Student: A phenylalanine sits in a loop-like stretch between helical segments of this target, with isoleucines nearby. The protein is a polymerase beta nucleotidyltransferase domain-containing protein from Methylococcales, possibly just one domain of it, and the design is an 87-residue minibinder.

Target: MDLIELESVLKHWLSEHTEIELAILFGSYAKGTATDHSDIDFAIKLSSRQGIKAGDKLAYIQQLSILLSRDIDLIDLRSVGQPLLAQIIKYGKRLLGSDADYAQLAINNINSIQDFTPYIERMLTERRKRWLVNG

Starting binder: QPPESPVARMRRAAVREFIRKNPELAPAARVLNAIILGEPDELERLEENPETRRLVANPENRRAVARGVKREIKEEAKRRARRARRQ

Tutor: That residue is the target's Phe116. Every structure and outcome here comes from prediction, with nothing measured in an assay. Each step mutates the binder and is compared with the parent sequence, the best design so far.

Student: The first step combines Met10 to Gly and Leu32 to Asp. Met10, in helix 1, rests on the target's Asp99 and Ala103, and Leu32, in helix 2, on its Phe116. What happens?

Tutor: Computed binding goes down, and the variant has no reliable placement on the target. Glycine removes a side chain and can loosen a helix, while aspartate suits an aromatic neighbor poorly. Either could be responsible.

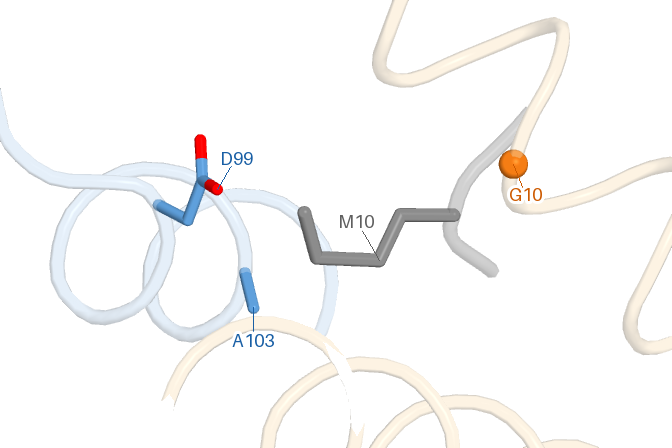
Met10 to Gly beside the target's Asp99 and Ala103, with the old side chain gray, the new one orange and target residues blue. The close-ups each come from a single predicted structure, whose polar contacts are dashed; some don't hold up in repeat predictions, and the text doesn't count them.

Student: What about Val56 to Lys, in helix 4? The valine lies against the target's Phe116 and Ile120.

Tutor: This is expected to be a weaker binder, again with an uncertain position. A charge probably fits badly on that nonpolar patch.

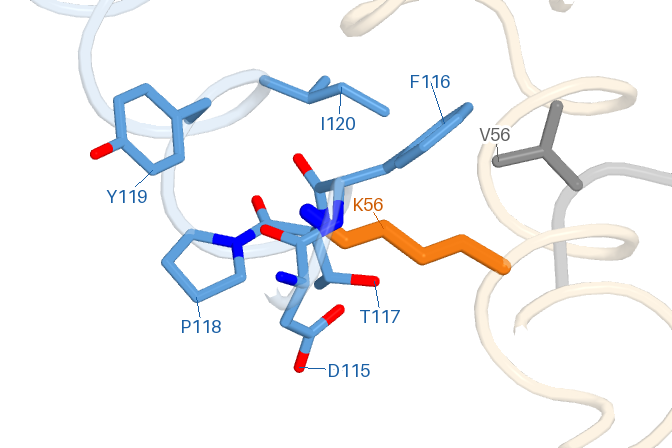
Val56 to Lys, overlaid on the earlier design's pose, near the target's Phe116 and Ile120.

Student: Ile36, in helix 2, touches the target's Ile110 and Ile113. How does Ile36 to Ser fare?

Tutor: The modelled interface improves greatly, and this becomes the parent sequence. Serine only grazes the target's Gln82, Ala86, Asn109 and Ile113, but the binder's Leu32 now reaches Ile113, its Glu39 reaches Lys90 and its Val69 reaches Ile110. A smaller residue may let the surrounding surfaces settle together.

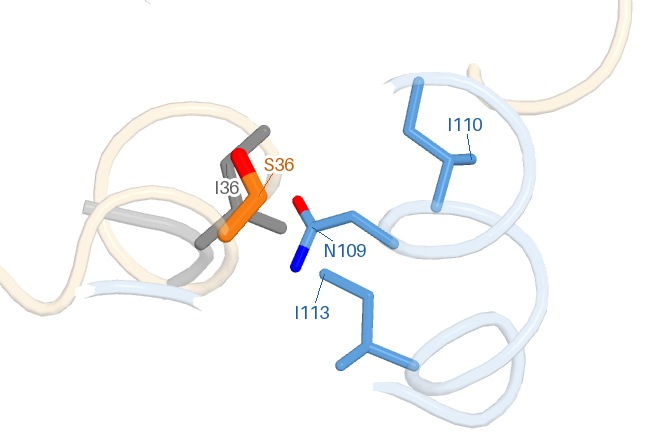
Ile36 to Ser with the target's Asn109, Ile110 and Ile113.

Student: And Arg62 to Gln, in helix 5, where arginine leans on the target's Phe116?

Tutor: Computed binding goes up, so the mutation is kept. Glutamine retains that contact and hydrogen-bonds to the Phe116 backbone, while the binder's Val31 loses Phe116 and its Leu32 loses Ile113. The bond may help, though that is a tentative explanation.

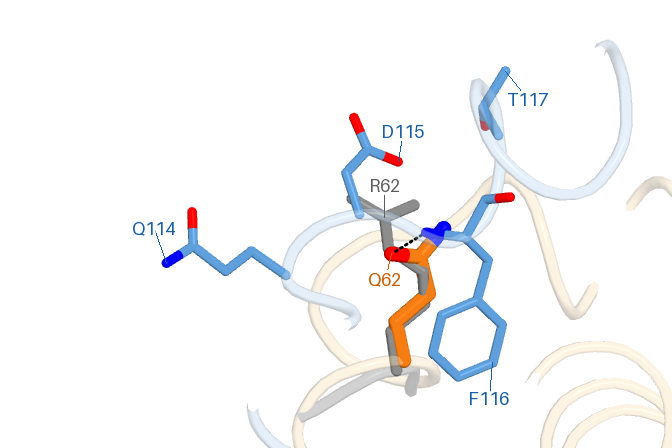
Arg62 to Gln beside the target's Asp115 and Phe116.

Student: Arg11, in helix 1, hydrogen-bonds to the target's Asn109 and contacts its Ile110. What does Arg11 to Val do?

Tutor: It is predicted to stabilize the complex and joins the parent sequence. Valine merely brushes the target's Ala106. The binder's Leu32 regains Ile113, and its Arg12 comes near the like-charged Lys90. Perhaps arginine's bulk costs more than its hydrogen bond returns.

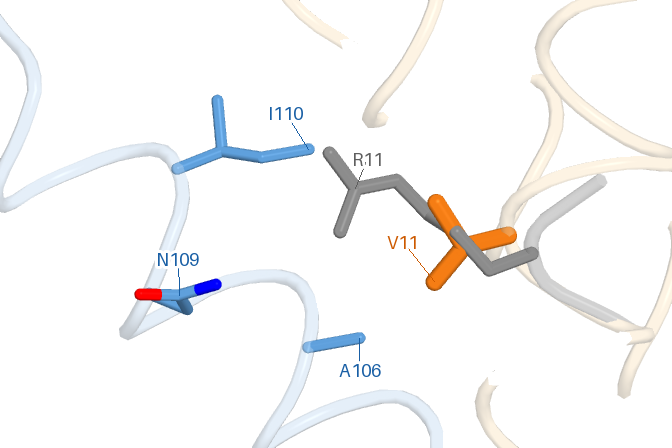
Arg11 to Val near the target's Ala106, Asn109 and Ile110.

Student: Next is Pro40 to Tyr, in helix 3. Proline sits against the target's Met123 and Arg127.

Tutor: Computed binding is about level, so proline stays. Tyrosine keeps both partners and adds the target's Glu126 and Arg130, but covering this charged surface apparently brings little.

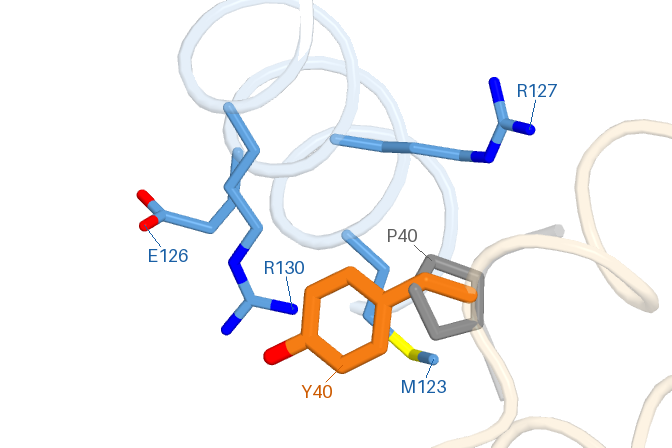
Pro40 to Tyr with the target's Met123, Glu126, Arg127 and Arg130.

Student: In the same helix, Glu47 meets the target's Ile120 and Leu124. What about Glu47 to Met?

Tutor: The modelled interface is much the same, and the parent sequence stands. Methionine touches only Ile120, and the binder's Arg80 loses the target's Asp99. Better nonpolar character may be offset by lost contact.

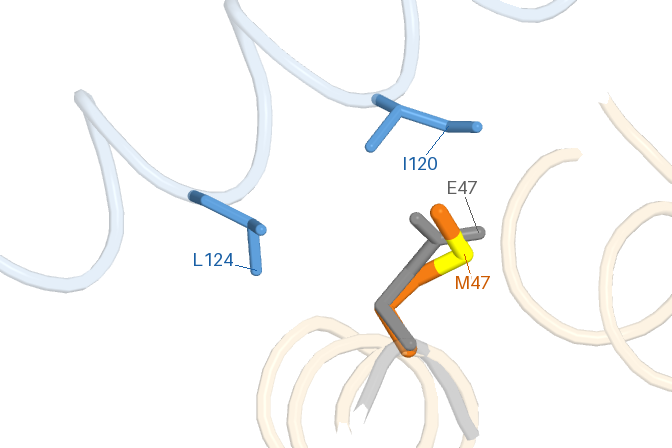
Glu47 to Met beside the target's Ile120 and Leu124.

Student: How about Ala34 to Leu, in helix 2? Alanine hardly reaches the target's Met123.

Tutor: That is predicted to destabilize the complex. Leucine is just as marginal against Met123, so the contacts don't explain the loss.

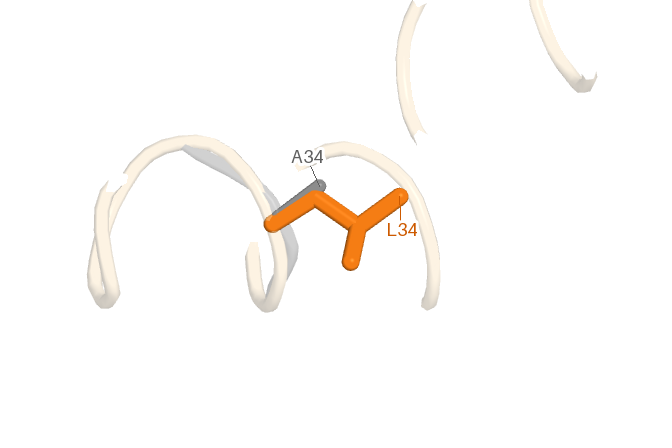
Ala34 to Leu, with no target residue close enough to draw.

Student: Now Leu32 to Lys with Leu43 to Val. Leu32 contacts the target's Ile113 and Phe116, and Leu43, in helix 3, its Ile120, Met123 and Leu124.

Tutor: Computed binding goes down sharply. Lysine hydrogen-bonds to the backbone of the target's Ile110 and Ile113 and lies against Ile110 and Phe116, while valine loses Leu124. Those bonds may not repay burying a charge, but this step alone cannot separate the mutations.

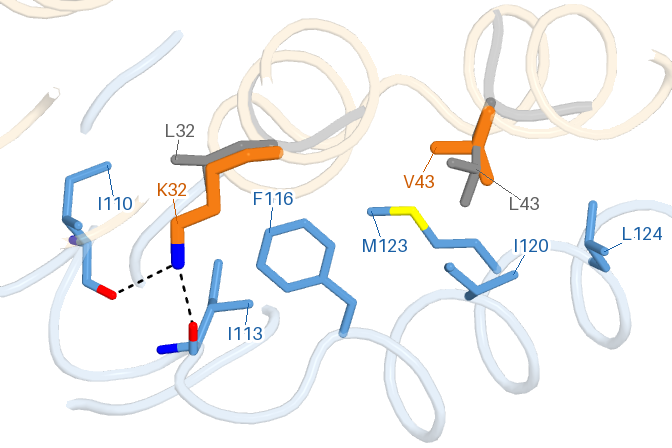
Leu32 to Lys and Leu43 to Val with the target's Ile110, Ile113, Phe116, Ile120, Met123 and Leu124.

Student: What about Leu37 to Ala with Glu44 to Ile? Leu37, in helix 2, skims the target's Ala86, Ile89 and Lys90. Glu44, in helix 3, forms a salt bridge with its Arg127.

Tutor: The variant is expected to be a much weaker binder. Alanine only skims Ala86 and Lys90. Isoleucine rests on the target's Leu124 and Arg127 but cannot pair with a charge. The lost bridge is a plausible cause, although the smaller residue at 37 could also matter.

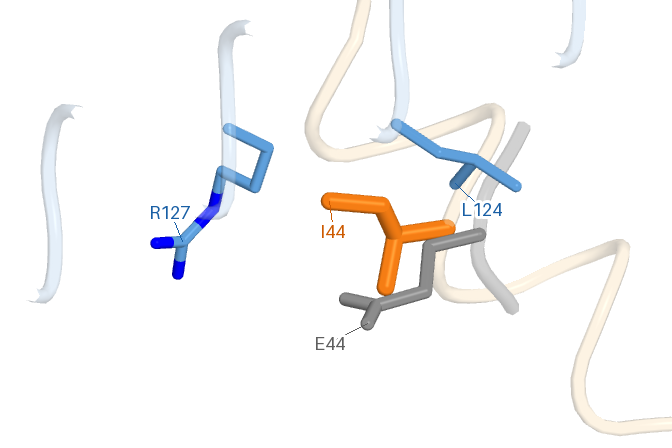
Glu44 to Ile beside the target's Leu124 and Arg127.

Student: Glu17, in helix 1, has no lasting contact with the target. Does Glu17 to Arg matter?

Tutor: Computed binding hardly moves, and glutamate stays. Arginine finds no lasting partner either, which probably explains the indifference.

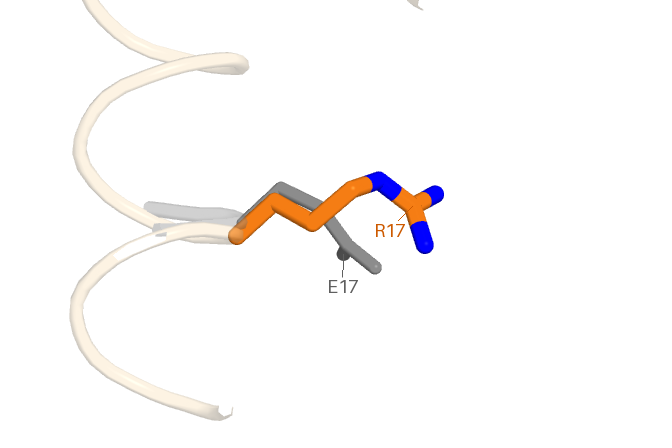
Glu17 to Arg, with no target residue near enough to show.

Student: And Leu43 to Val alone, where leucine meets the target's Ile120, Met123 and Leu124?

Tutor: The modelled interface holds about steady, and leucine is retained. Valine keeps Ile120 and Met123 but loses Leu124. Since that is tolerated, Leu32 to Lys is the likelier cause of the drop when the two are combined.

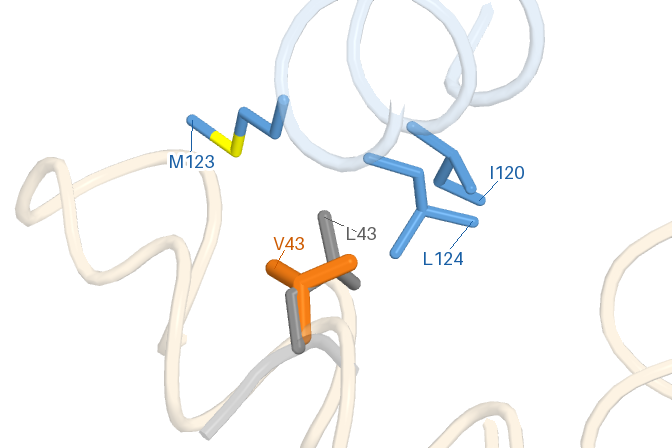
Leu43 to Val with the target's Ile120, Met123 and Leu124.

Student: Ala8, in helix 1, sits against the target's Lys90. What follows from Ala8 to Gln?

Tutor: The modelled interface deteriorates. Glutamine still touches Lys90, but the binder's Ser5 loses its backbone-to-backbone hydrogen bond with that residue, even as its Gly38 gains a bond there. The longer side chain may disturb a close fit.

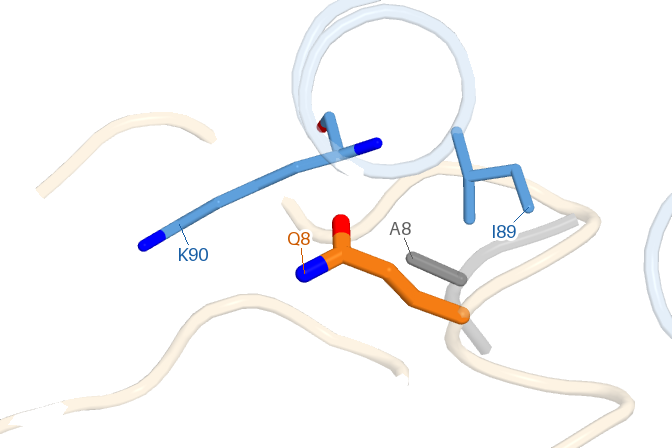
Ala8 to Gln near the target's Ile89 and Lys90.

Student: Next come Glu4 to Asp and Pro6 to Asp. Glu4, in the opening loop, grazes the target's Lys90, and Pro6, starting helix 1, has no steady partner.

Tutor: Together they are predicted to stabilize the complex, and both enter the parent sequence. Asp4 still grazes Lys90, while Asp6 forms a salt bridge with the target's Arg94. The binder's Ser5 adds a hydrogen bond to the Lys90 backbone, and its Leu37 settles against Lys90. The bridge is an appealing explanation, but neither mutation is tested alone.

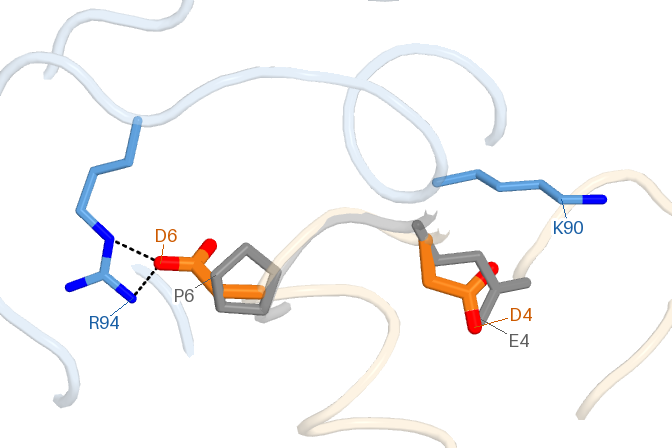
Glu4 to Asp and Pro6 to Asp with the target's Lys90 and Arg94.

Student: Ile35, in helix 2, contacts the target's Ile113, Phe116, Tyr119 and Met123. What does Ile35 to Asp do?

Tutor: Computed binding goes down steeply. The binder shifts position, and aspartate pairs with the target's Lys90 instead. The nonpolar patch probably cannot accommodate a carboxylate.

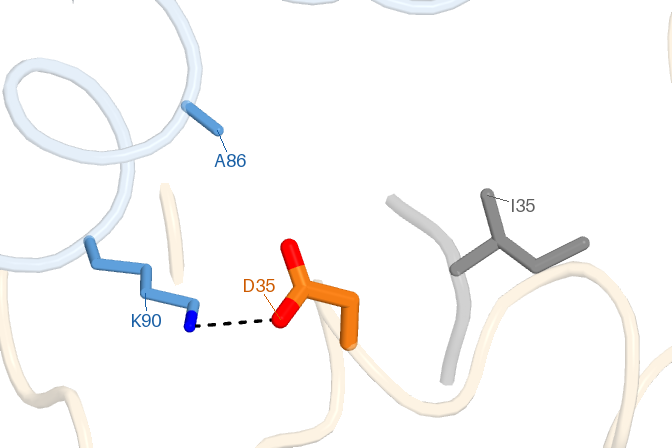
Ile35 to Asp, with the old binder overlaid on the new pose, near the target's Ala86 and Lys90.

Student: What about Gln62 to Arg, restoring the original residue? Glutamine touches the target's Phe116 and hydrogen-bonds to its backbone.

Tutor: The variant is expected to bind about as well, and glutamine stays. Arginine keeps the packing without the bond, while the binder's Val31 regains Phe116 and its Val69 regains Ile110. Glutamine's earlier advantage seems to depend on the surrounding sequence.

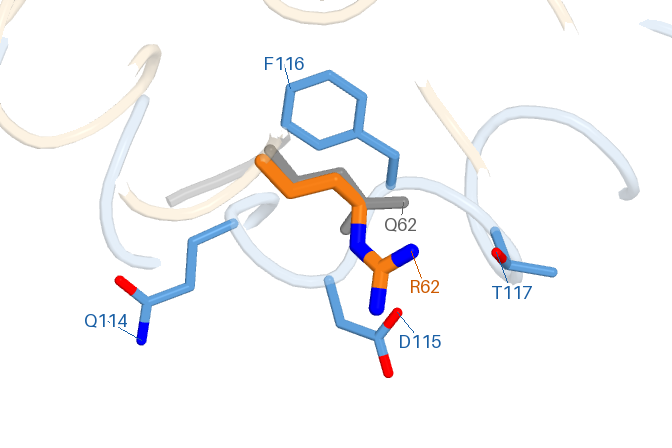
Gln62 to Arg beside the target's Asp115 and Phe116.

Student: And Ile35 to Leu, at that position facing the target's Ile113, Phe116, Tyr119 and Met123?

Tutor: Computed binding is essentially unchanged, so isoleucine remains. Leucine keeps those partners and adds the target's Ile120. Set beside aspartate, this suggests that nonpolar bulk matters more than exact shape.

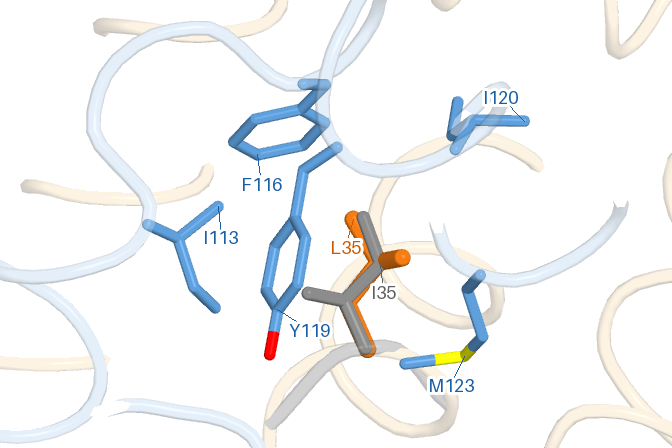
Ile35 to Leu among the target's Ile113, Phe116, Tyr119, Ile120 and Met123.

Student: How does Pro40 to Glu fare, given proline's contacts with the target's Met123 and Arg127?

Tutor: It is predicted to leave the complex about as stable, and is not kept. Glutamate just brushes Met123. The binder's Glu44 gains a salt bridge to the target's Arg130, while its Asp41 loses one to Arg127, so the changes may cancel.

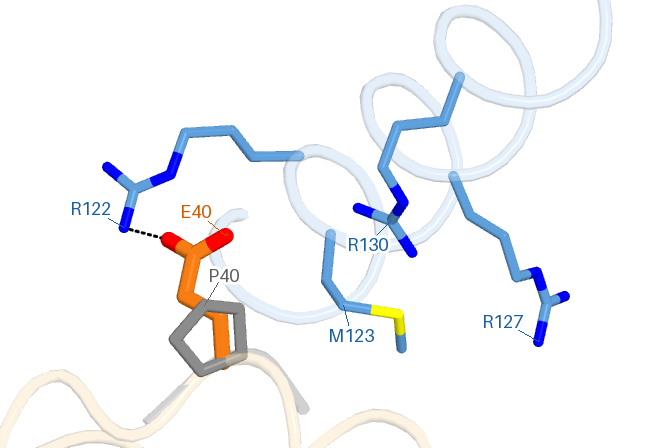
Pro40 to Glu near the target's Met123, Arg127 and Arg130.

Student: Val65, in helix 5, lightly touches the target's Phe116. What about Val65 to Ala?

Tutor: The modelled interface is about equal, and valine stays. Alanine has no steady contact, so that light touch probably contributes little.

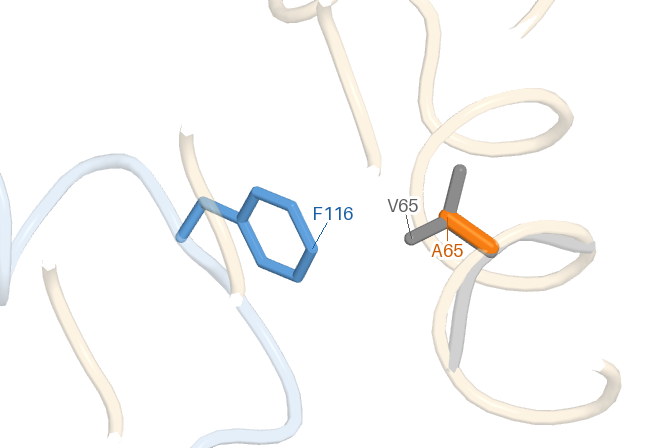
Val65 to Ala near the target's Phe116.

Student: Which design comes out best overall?

Tutor: The one carrying Glu4 to Asp, Pro6 to Asp, Arg11 to Val, Ile36 to Ser and Arg62 to Gln. It is expected to be a much stronger binder than the start, with a confidently predicted interface.

Final binder: QPPDSDVARMVRAAVREFIRKNPELAPAARVLNAISLGEPDELERLEENPETRRLVANPENQRAVARGVKREIKEEAKRRARRARRQ

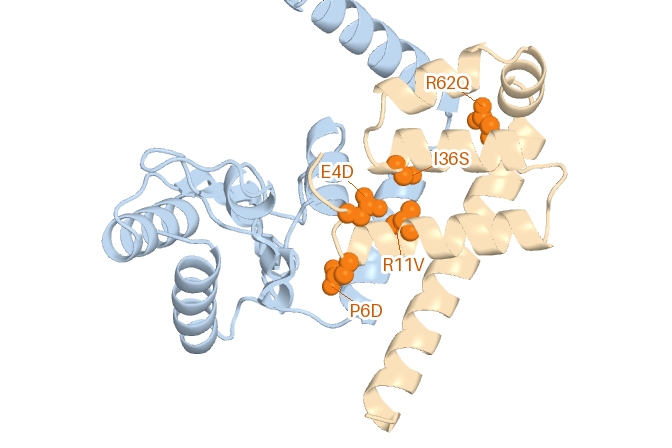
The whole final complex, with the target pale blue, the binder pale orange and side chains that differ from the start as orange spheres.

Student: So what does this target want from a binder?

Tutor: The predictions favor nonpolar side chains at binder positions 32, 35 and 56, around the target's Phe116 and neighboring isoleucines, with position 43 extending the cover toward Met123. Leucine or isoleucine serves at 35, and leucine or valine at 43. They favor small residues at 8, 34 and 36, and valine over arginine at 11. Position 62 accepts glutamine or arginine, and 17, 40, 47 and 65 tolerate the substitutions tried.

At the edges, the predictions favor acidic residues at binder positions 6 and 44, facing the target's Arg94 and Arg127, though that evidence comes from paired mutations. They favor preserving the binder's Ser5 hydrogen bonds to the backbone around the target's Lys90. Above all, they argue against putting a charge into the nonpolar patch around Phe116, even one that finds a hydrogen bond or salt bridge.